Student: The target is an SRCR domain-containing protein from Holothuria leucospilota: MLSRYTGDGIQGIRIADGLSNSSGRVEVLVFGEWGTLCDDSWDLLDAMVVCKQLGYQTALTGPREAYFGRGTGLIWMDNVQCRGNEVSLSECSQPPLGEHDCDHSKDAGVVCGGKNIHPRLAESNRNYRYFGNLDIKV

The starting minibinder has 65 residues: QNRSRQIELFKELQERYKDNPKLIPKLDDKGLTLIMTDIGERIPIPEDITRKDFDLMLENIEALQ

In silico complex, binder last:
Amino acid sequence: MLSRYTGDGIQGIRIADGLSNSSGRVEVLVFGEWGTLCDDSWDLLDAMVVCKQLGYQTALTGPREAYFGRGTGLIWMDNVQCRGNEVSLSECSQPPLGEHDCDHSKDAGVVCGGKNIHPRLAESNRNYRYFGNLDIKV
Amino acid sequence: QNRSRQIELFKELQERYKDNPKLIPKLDDKGLTLIMTDIGERIPIPEDITRKDFDLMLENIEALQ
């Protein structure tokens, strides 16, 4: 049984409010609603999965405690424990979507490095950079 | 205690990148940051970063060069 938590509910991923297109607060789209990730157990391996999913070569750091500012709405994920080599955040070990004991003062972020290898997603507004298993407009 | 560790990491970064003008460590009252001057990116280094993650971070940065 592999469905402790599945990624079936994660429809997209983006980073927001960074100083560049390659950094920002991590947000995921679940049930049509963008929400944040809590920084409990958040580390460089988690950041690496997010950055690679967004099309960067790697992560340089995973800032915690709302380094890029507090998000709004729901907190979709908490206690994410990636090995660092997953192809998507949905493959990482984690509690059920929406389960957390956090507030937005603990919103997780990333600083990604390297060239973006998904050119069709390169045009993003400085507030948001979008990826997902769905076609998501910037 | 965490400040002392930040000073040690800062000195390590200074020595490691002393001949690399593209990677400038900075330590101030907001914490330790490694600045990538060619792209203007700032890499904040968590005060509780593990040795494993610090080494992996540097490996990742250097692989981009």

Where do they meet?

Tutor: The binder's third strand and second helix cover the target's strand from Gln57 to Thr61, its helical Leu44 and Met48, its Val111 and nearby loops. Binder Asp48 forms a salt bridge with target Arg64. All structures and changes in binding here are computed, with no measurement to confirm them.

Student: Round 1 makes I43L and N60Y. Ile43 rests on target Leu60 and Thr61, while Asn60 hydrogen-bonds to target Thr58 and the Ala59 backbone. What happens?

Tutor: It scores far below the starting design, our reference, and has no reliable pose. Tyrosine may be too large to reproduce asparagine's hydrogen bonds, though either substitution could be responsible.

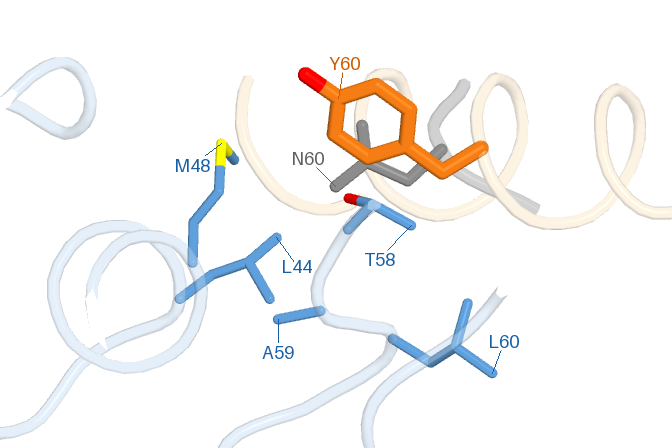
N60Y near target Thr58 and Ala59, with the old side chain gray, the new orange and target residues blue. Dashes in these pictures mark polar contacts in a single prediction; only those that persist from model to model count as bonds in the text.

Student: Round 2 combines D53L, L56M and L64N. Asp53 sits by target Asp43 and Leu44, Leu56 touches target Leu44 and Met48, and Leu64 meets target Gln57, Gly113 and Gly114.

Tutor: It comes out far behind in the prediction, with no dependable placement. Disturbed leucine packing may outweigh any relief of repulsion between the aspartates.

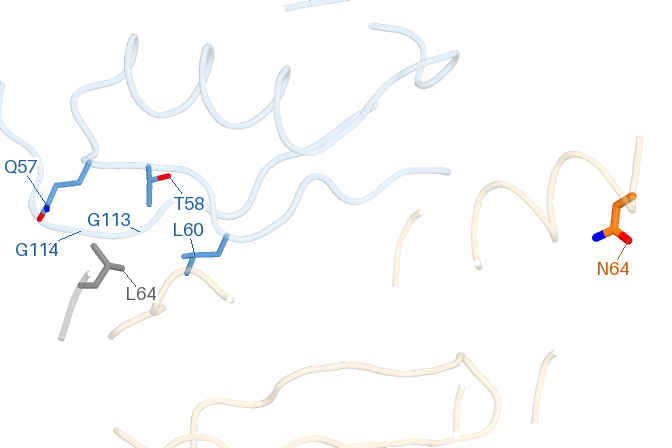
L64N, overlaid on the reference pose, near target Gln57, Gly113 and Gly114.

Student: What about E41T, M57Y and I61W in round 3? Glu41 hydrogen-bonds to target Ser20 and touches Val111, Met57 grazes target Leu44 and Leu60, and Ile61 rests on that Leu60.

Tutor: The variant scores far below the reference, and its position is uncertain. Two bulky aromatics might crowd the helix's contact face.

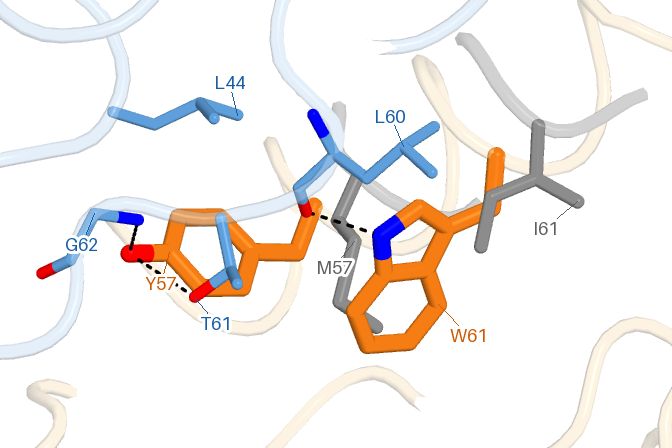
M57Y and I61W near target Leu44, Leu60 and Thr61.

Student: Round 4 pairs N60F with L64T, changing the hydrogen-bond partner of target Thr58 and the leucine against target Gly113 and Gly114.

Tutor: The prediction puts it far behind, without a clear pose. Phenylalanine's side chain cannot make those bonds, and threonine offers less nonpolar surface, so both may contribute.

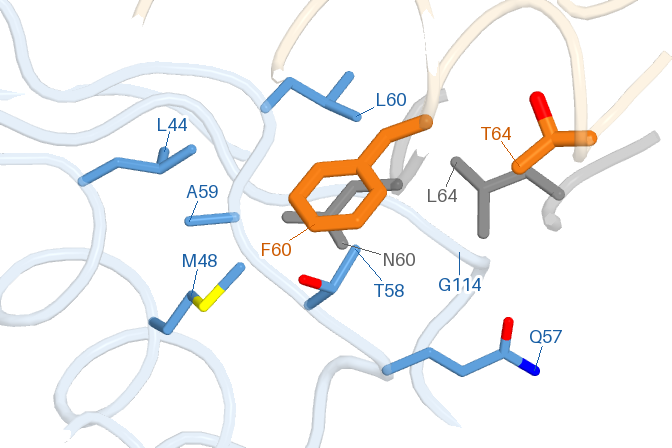
N60F and L64T near target Thr58, Ala59 and Gly114.

Student: Round 5 brings S4E in the first helix and E47S in a loop. Neither original residue steadily contacts the target.

Tutor: This scores above the reference and replaces it. Neither new residue makes steady contact either. Binder Leu64 gains packing against target Leu60, while binder Glu41 loses its bond to target Ser20. These contacts don't explain the gain.

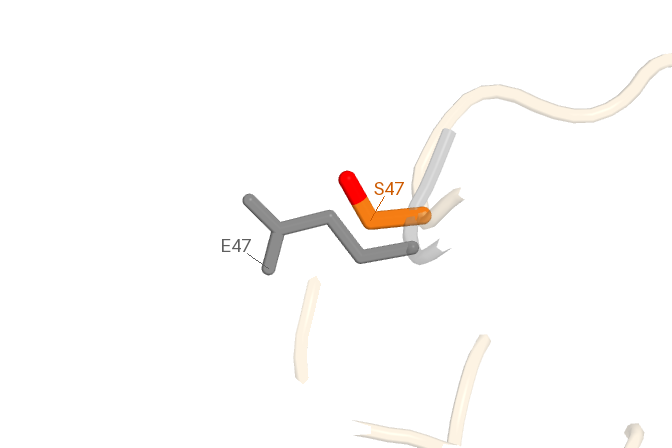
E47S, with no target residue close enough to draw.

Student: Round 6 tries E41H and M57A. Glu41 lies against target Val111, and Met57 brushes target Leu44 and Leu60.

Tutor: It falls far behind in the prediction, with no trustworthy pose. Losing the acid may matter, but its effect can't be separated from trimming the methionine.

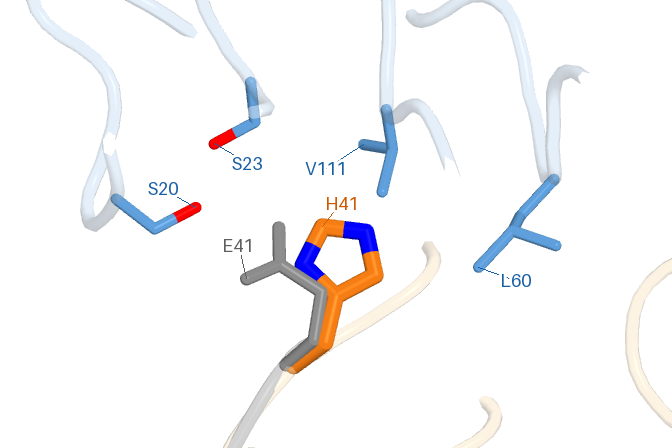
E41H, overlaid on the reference pose, near target Ser20, Ser23 and Val111.

Student: And round 7, with N60Q, I61M and L64K? Asn60 bonds to target Thr58 and Ala59, Ile61 grazes target Leu60, and Leu64 covers that leucine, Gly113 and Gly114.

Tutor: It scores far below the reference and cannot be placed reliably. Glutamine's longer reach may misplace the amide, and lysine brings charge to a packing position.

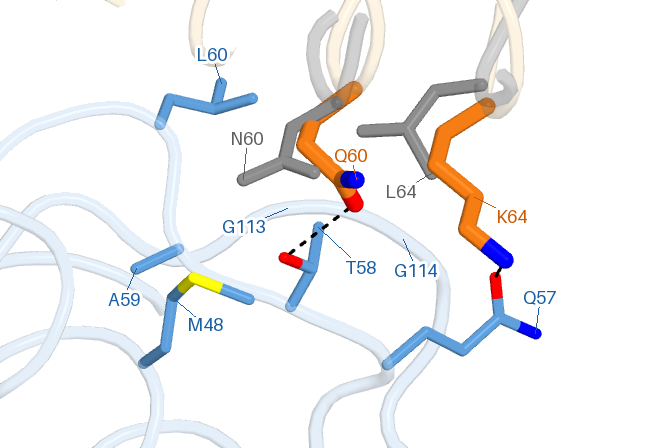
N60Q and L64K near target Thr58, Leu60 and Gly113.

Student: Round 8 joins R42V to N60Y. Arg42 only skims target Val111, while Asn60 bonds to target Thr58 and Ala59.

Tutor: The pair comes out far behind in the prediction, its pose unresolved. Tyrosine is shared with round 1, which strengthens the suspicion against it.

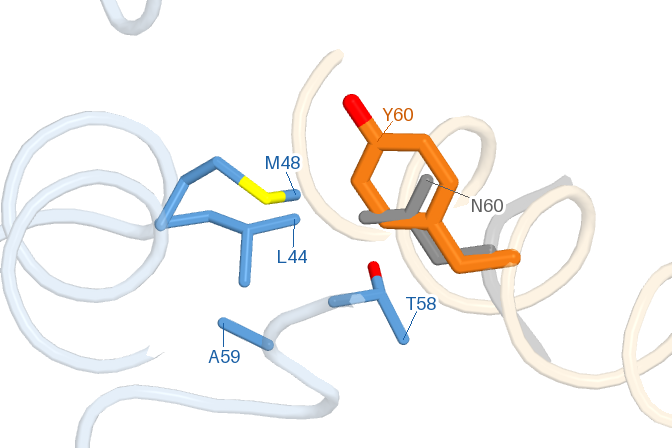
N60Y near target Leu44, Met48, Thr58 and Ala59.

Student: Round 9 makes E41I, where glutamate meets target Val111, and L56F, where leucine meets target Leu44 and Met48.

Tutor: That scores far below the reference, with no convincing placement. Isoleucine removes a polar group, and phenylalanine may fit poorly against the target helix.

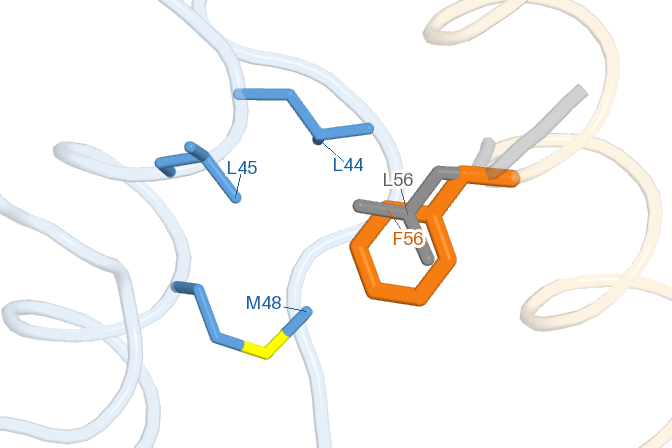
L56F near target Leu44, Leu45 and Met48.

Student: How do I43Y and N60Y fare in round 10? The isoleucine covers target Leu60 and Thr61, and the asparagine bonds to target Thr58 and Ala59.

Tutor: Far behind in the prediction, and without a reliable pose. Two large rings may be hard to accommodate along this target strand.

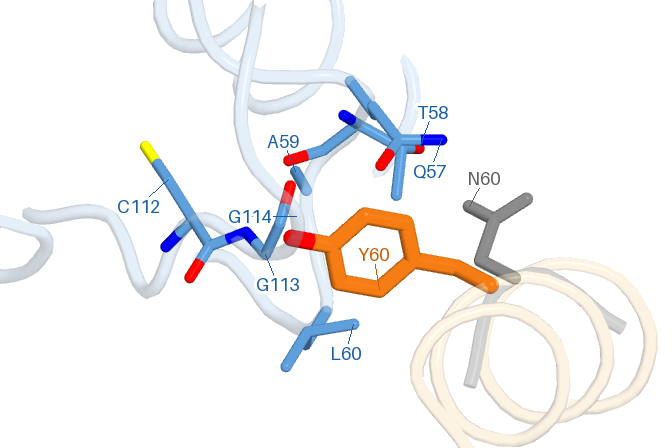
N60Y, overlaid on the reference pose, near target Thr58, Ala59 and Leu60.

Student: Round 11 has R5E and E41D. Arg5 has no steady target contact, and Glu41 touches target Val111.

Tutor: It comes out ahead in the prediction and becomes the reference. Asp41 hydrogen-bonds to target Ser20 and Ser23. Binder Met36 gains contact with target Leu60, binder Arg42 meets target Leu19, and binder Leu64 trades target Leu60 for Thr58. Serine hydroxyls suit a carboxylate, which plausibly helps, although R5E may contribute.

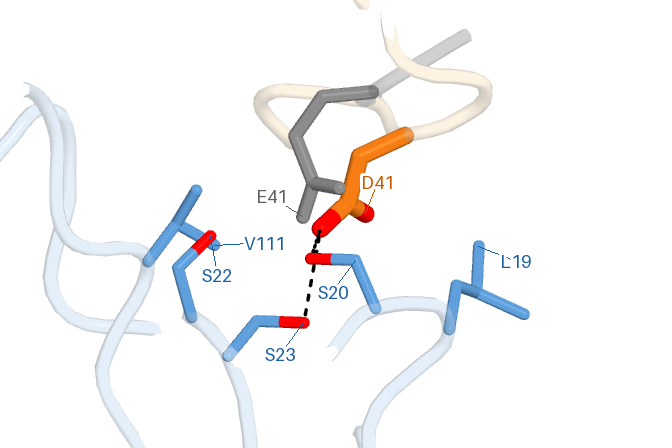
E41D near target Ser20, Ser23 and Val111.

Student: Round 12 makes P44Q and L64Q. Pro44 has a backbone hydrogen bond to target Thr61 and nestles against it, Pro63 and Tyr67. Leu64 touches target Gln57, Thr58, Gly113 and Gly114.

Tutor: It scores far below the reference, leaving the pose uncertain. Flexible, polar glutamines probably replace that nonpolar packing poorly.

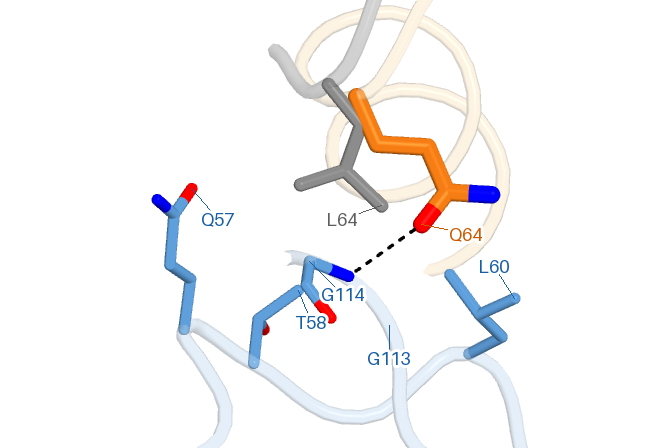
L64Q near target Gln57, Thr58, Gly113 and Gly114.

Student: Round 13 combines M36L, R42Y and N60M. Met36 touches target Leu60, Arg42 touches target Leu19, and Asn60 bonds to target Thr58 and Ala59.

Tutor: The prediction leaves it far behind, with no dependable pose. Losing asparagine's amide is a plausible cause, though not an isolated one.

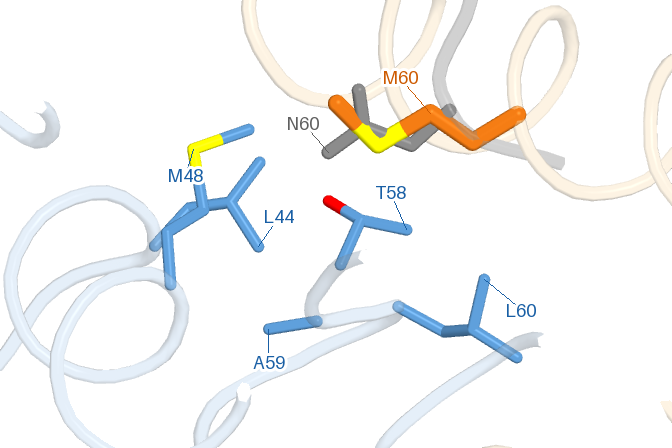
N60M near target Met48, Thr58 and Ala59.

Student: What of R42F and L56N in round 14? The arginine lies on target Leu19, the leucine on target Leu44 and Met48.

Tutor: This scores below the reference. Phe42 keeps the Leu19 contact, but Asn56 only grazes Leu44, suggesting that lost hydrophobic packing is the cost.

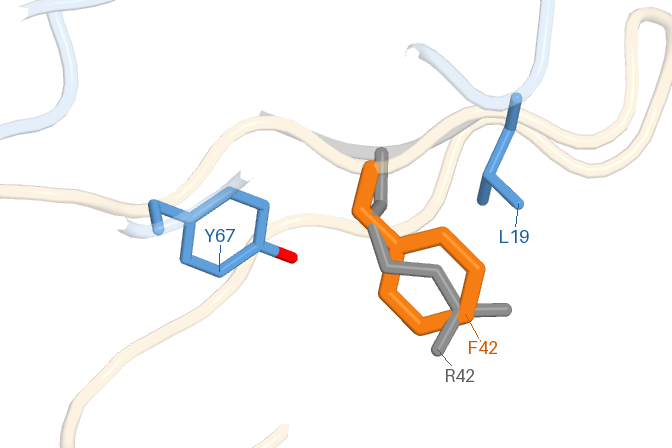
R42F near target Leu19 and Tyr67.

Student: Round 15 makes D41E, T50S and D53L. Asp41 bonds to target Ser20 and Ser23, Thr50 has no steady contact, and Asp53 sits near the like-charged target Asp43.

Tutor: It scores above the reference and takes its place. Glu41 keeps both serine bonds and reaches target Val111, Ser50 makes no steady contact, and Leu53 lies against target Asp43 and Leu45. Binder Met57 and Ile61 gain packing with target Thr61 and Leu60 respectively, while binder Met36 loses target Leu60 and binder Leu64 loses target Thr58. Exchanging repulsion for packing may help. D53L also appeared in round 2, so its companions there look the likelier culprits.

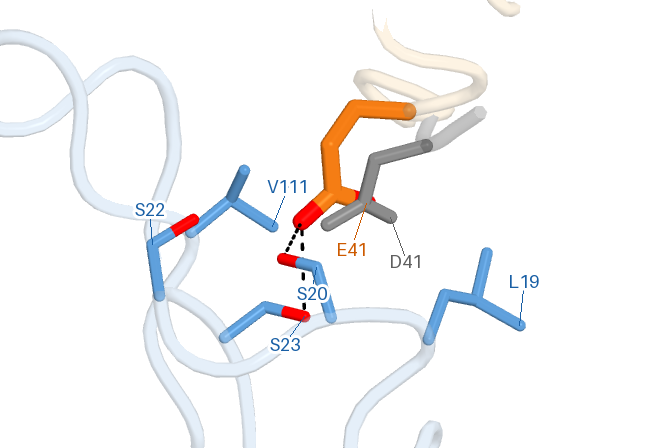
D41E near target Ser20, Ser23 and Val111.

Student: Round 16 pairs P44L with L56E. The proline contacts target Thr61, Pro63 and Tyr67, and the leucine contacts target Leu44 and Met48.

Tutor: It comes out far behind in the prediction. The binder's new Leu44 keeps the backbone bond but loses the packing, and Glu56 puts a charge against the same nonpolar pair. Both may hurt. Binder Arg42 also loses target Leu19, and binder Leu64 loses target Gln57.

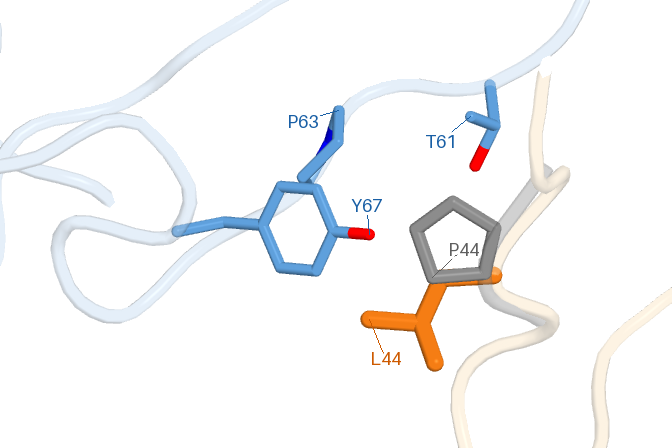
P44L near target Thr61, Pro63 and Tyr67.

Student: Which design is best overall?

Tutor: The one from round 15, which scores far above the start and has a confidently predicted interface. It carries S4E, R5E, E47S, T50S and D53L, with position 41 back at glutamate: QNREEQIELFKELQERYKDNPKLIPKLDDKGLTLIMTDIGERIPIPSDISRKLFDLMLENIEALQ

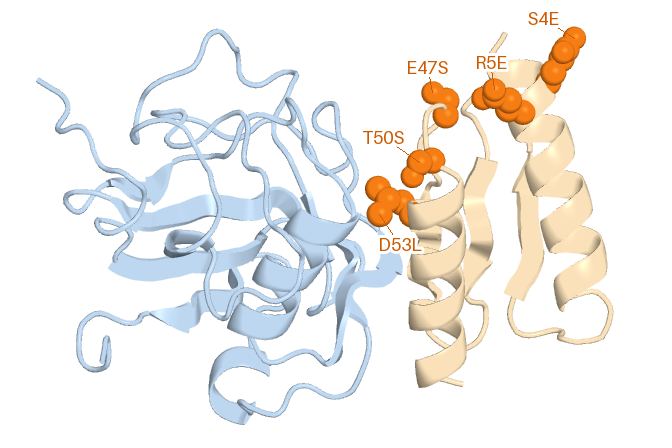
The final complex, target pale blue and binder pale orange, with side chains that differ from the start as orange spheres.

Student: What does this target want from a binder?

Tutor: On the binder's strand, the predictions favor glutamate or aspartate at 41 for target Ser20 and Ser23, with Ile43 and Pro44 packing around target Thr61. On its helix, they favor Asn60 for hydrogen bonds to target Thr58 and Ala59, flanked by nonpolar Leu53, Leu56, Met57, Ile61 and Leu64. Binder Asp48 keeps its salt bridge to target Arg64, though no round tests it.

They disfavor larger residues at binder position 60, polar ones at 64, replacing Pro44 or Leu56, and probably an acid facing target Asp43. Every round changes several residues, so each individual preference remains an inference.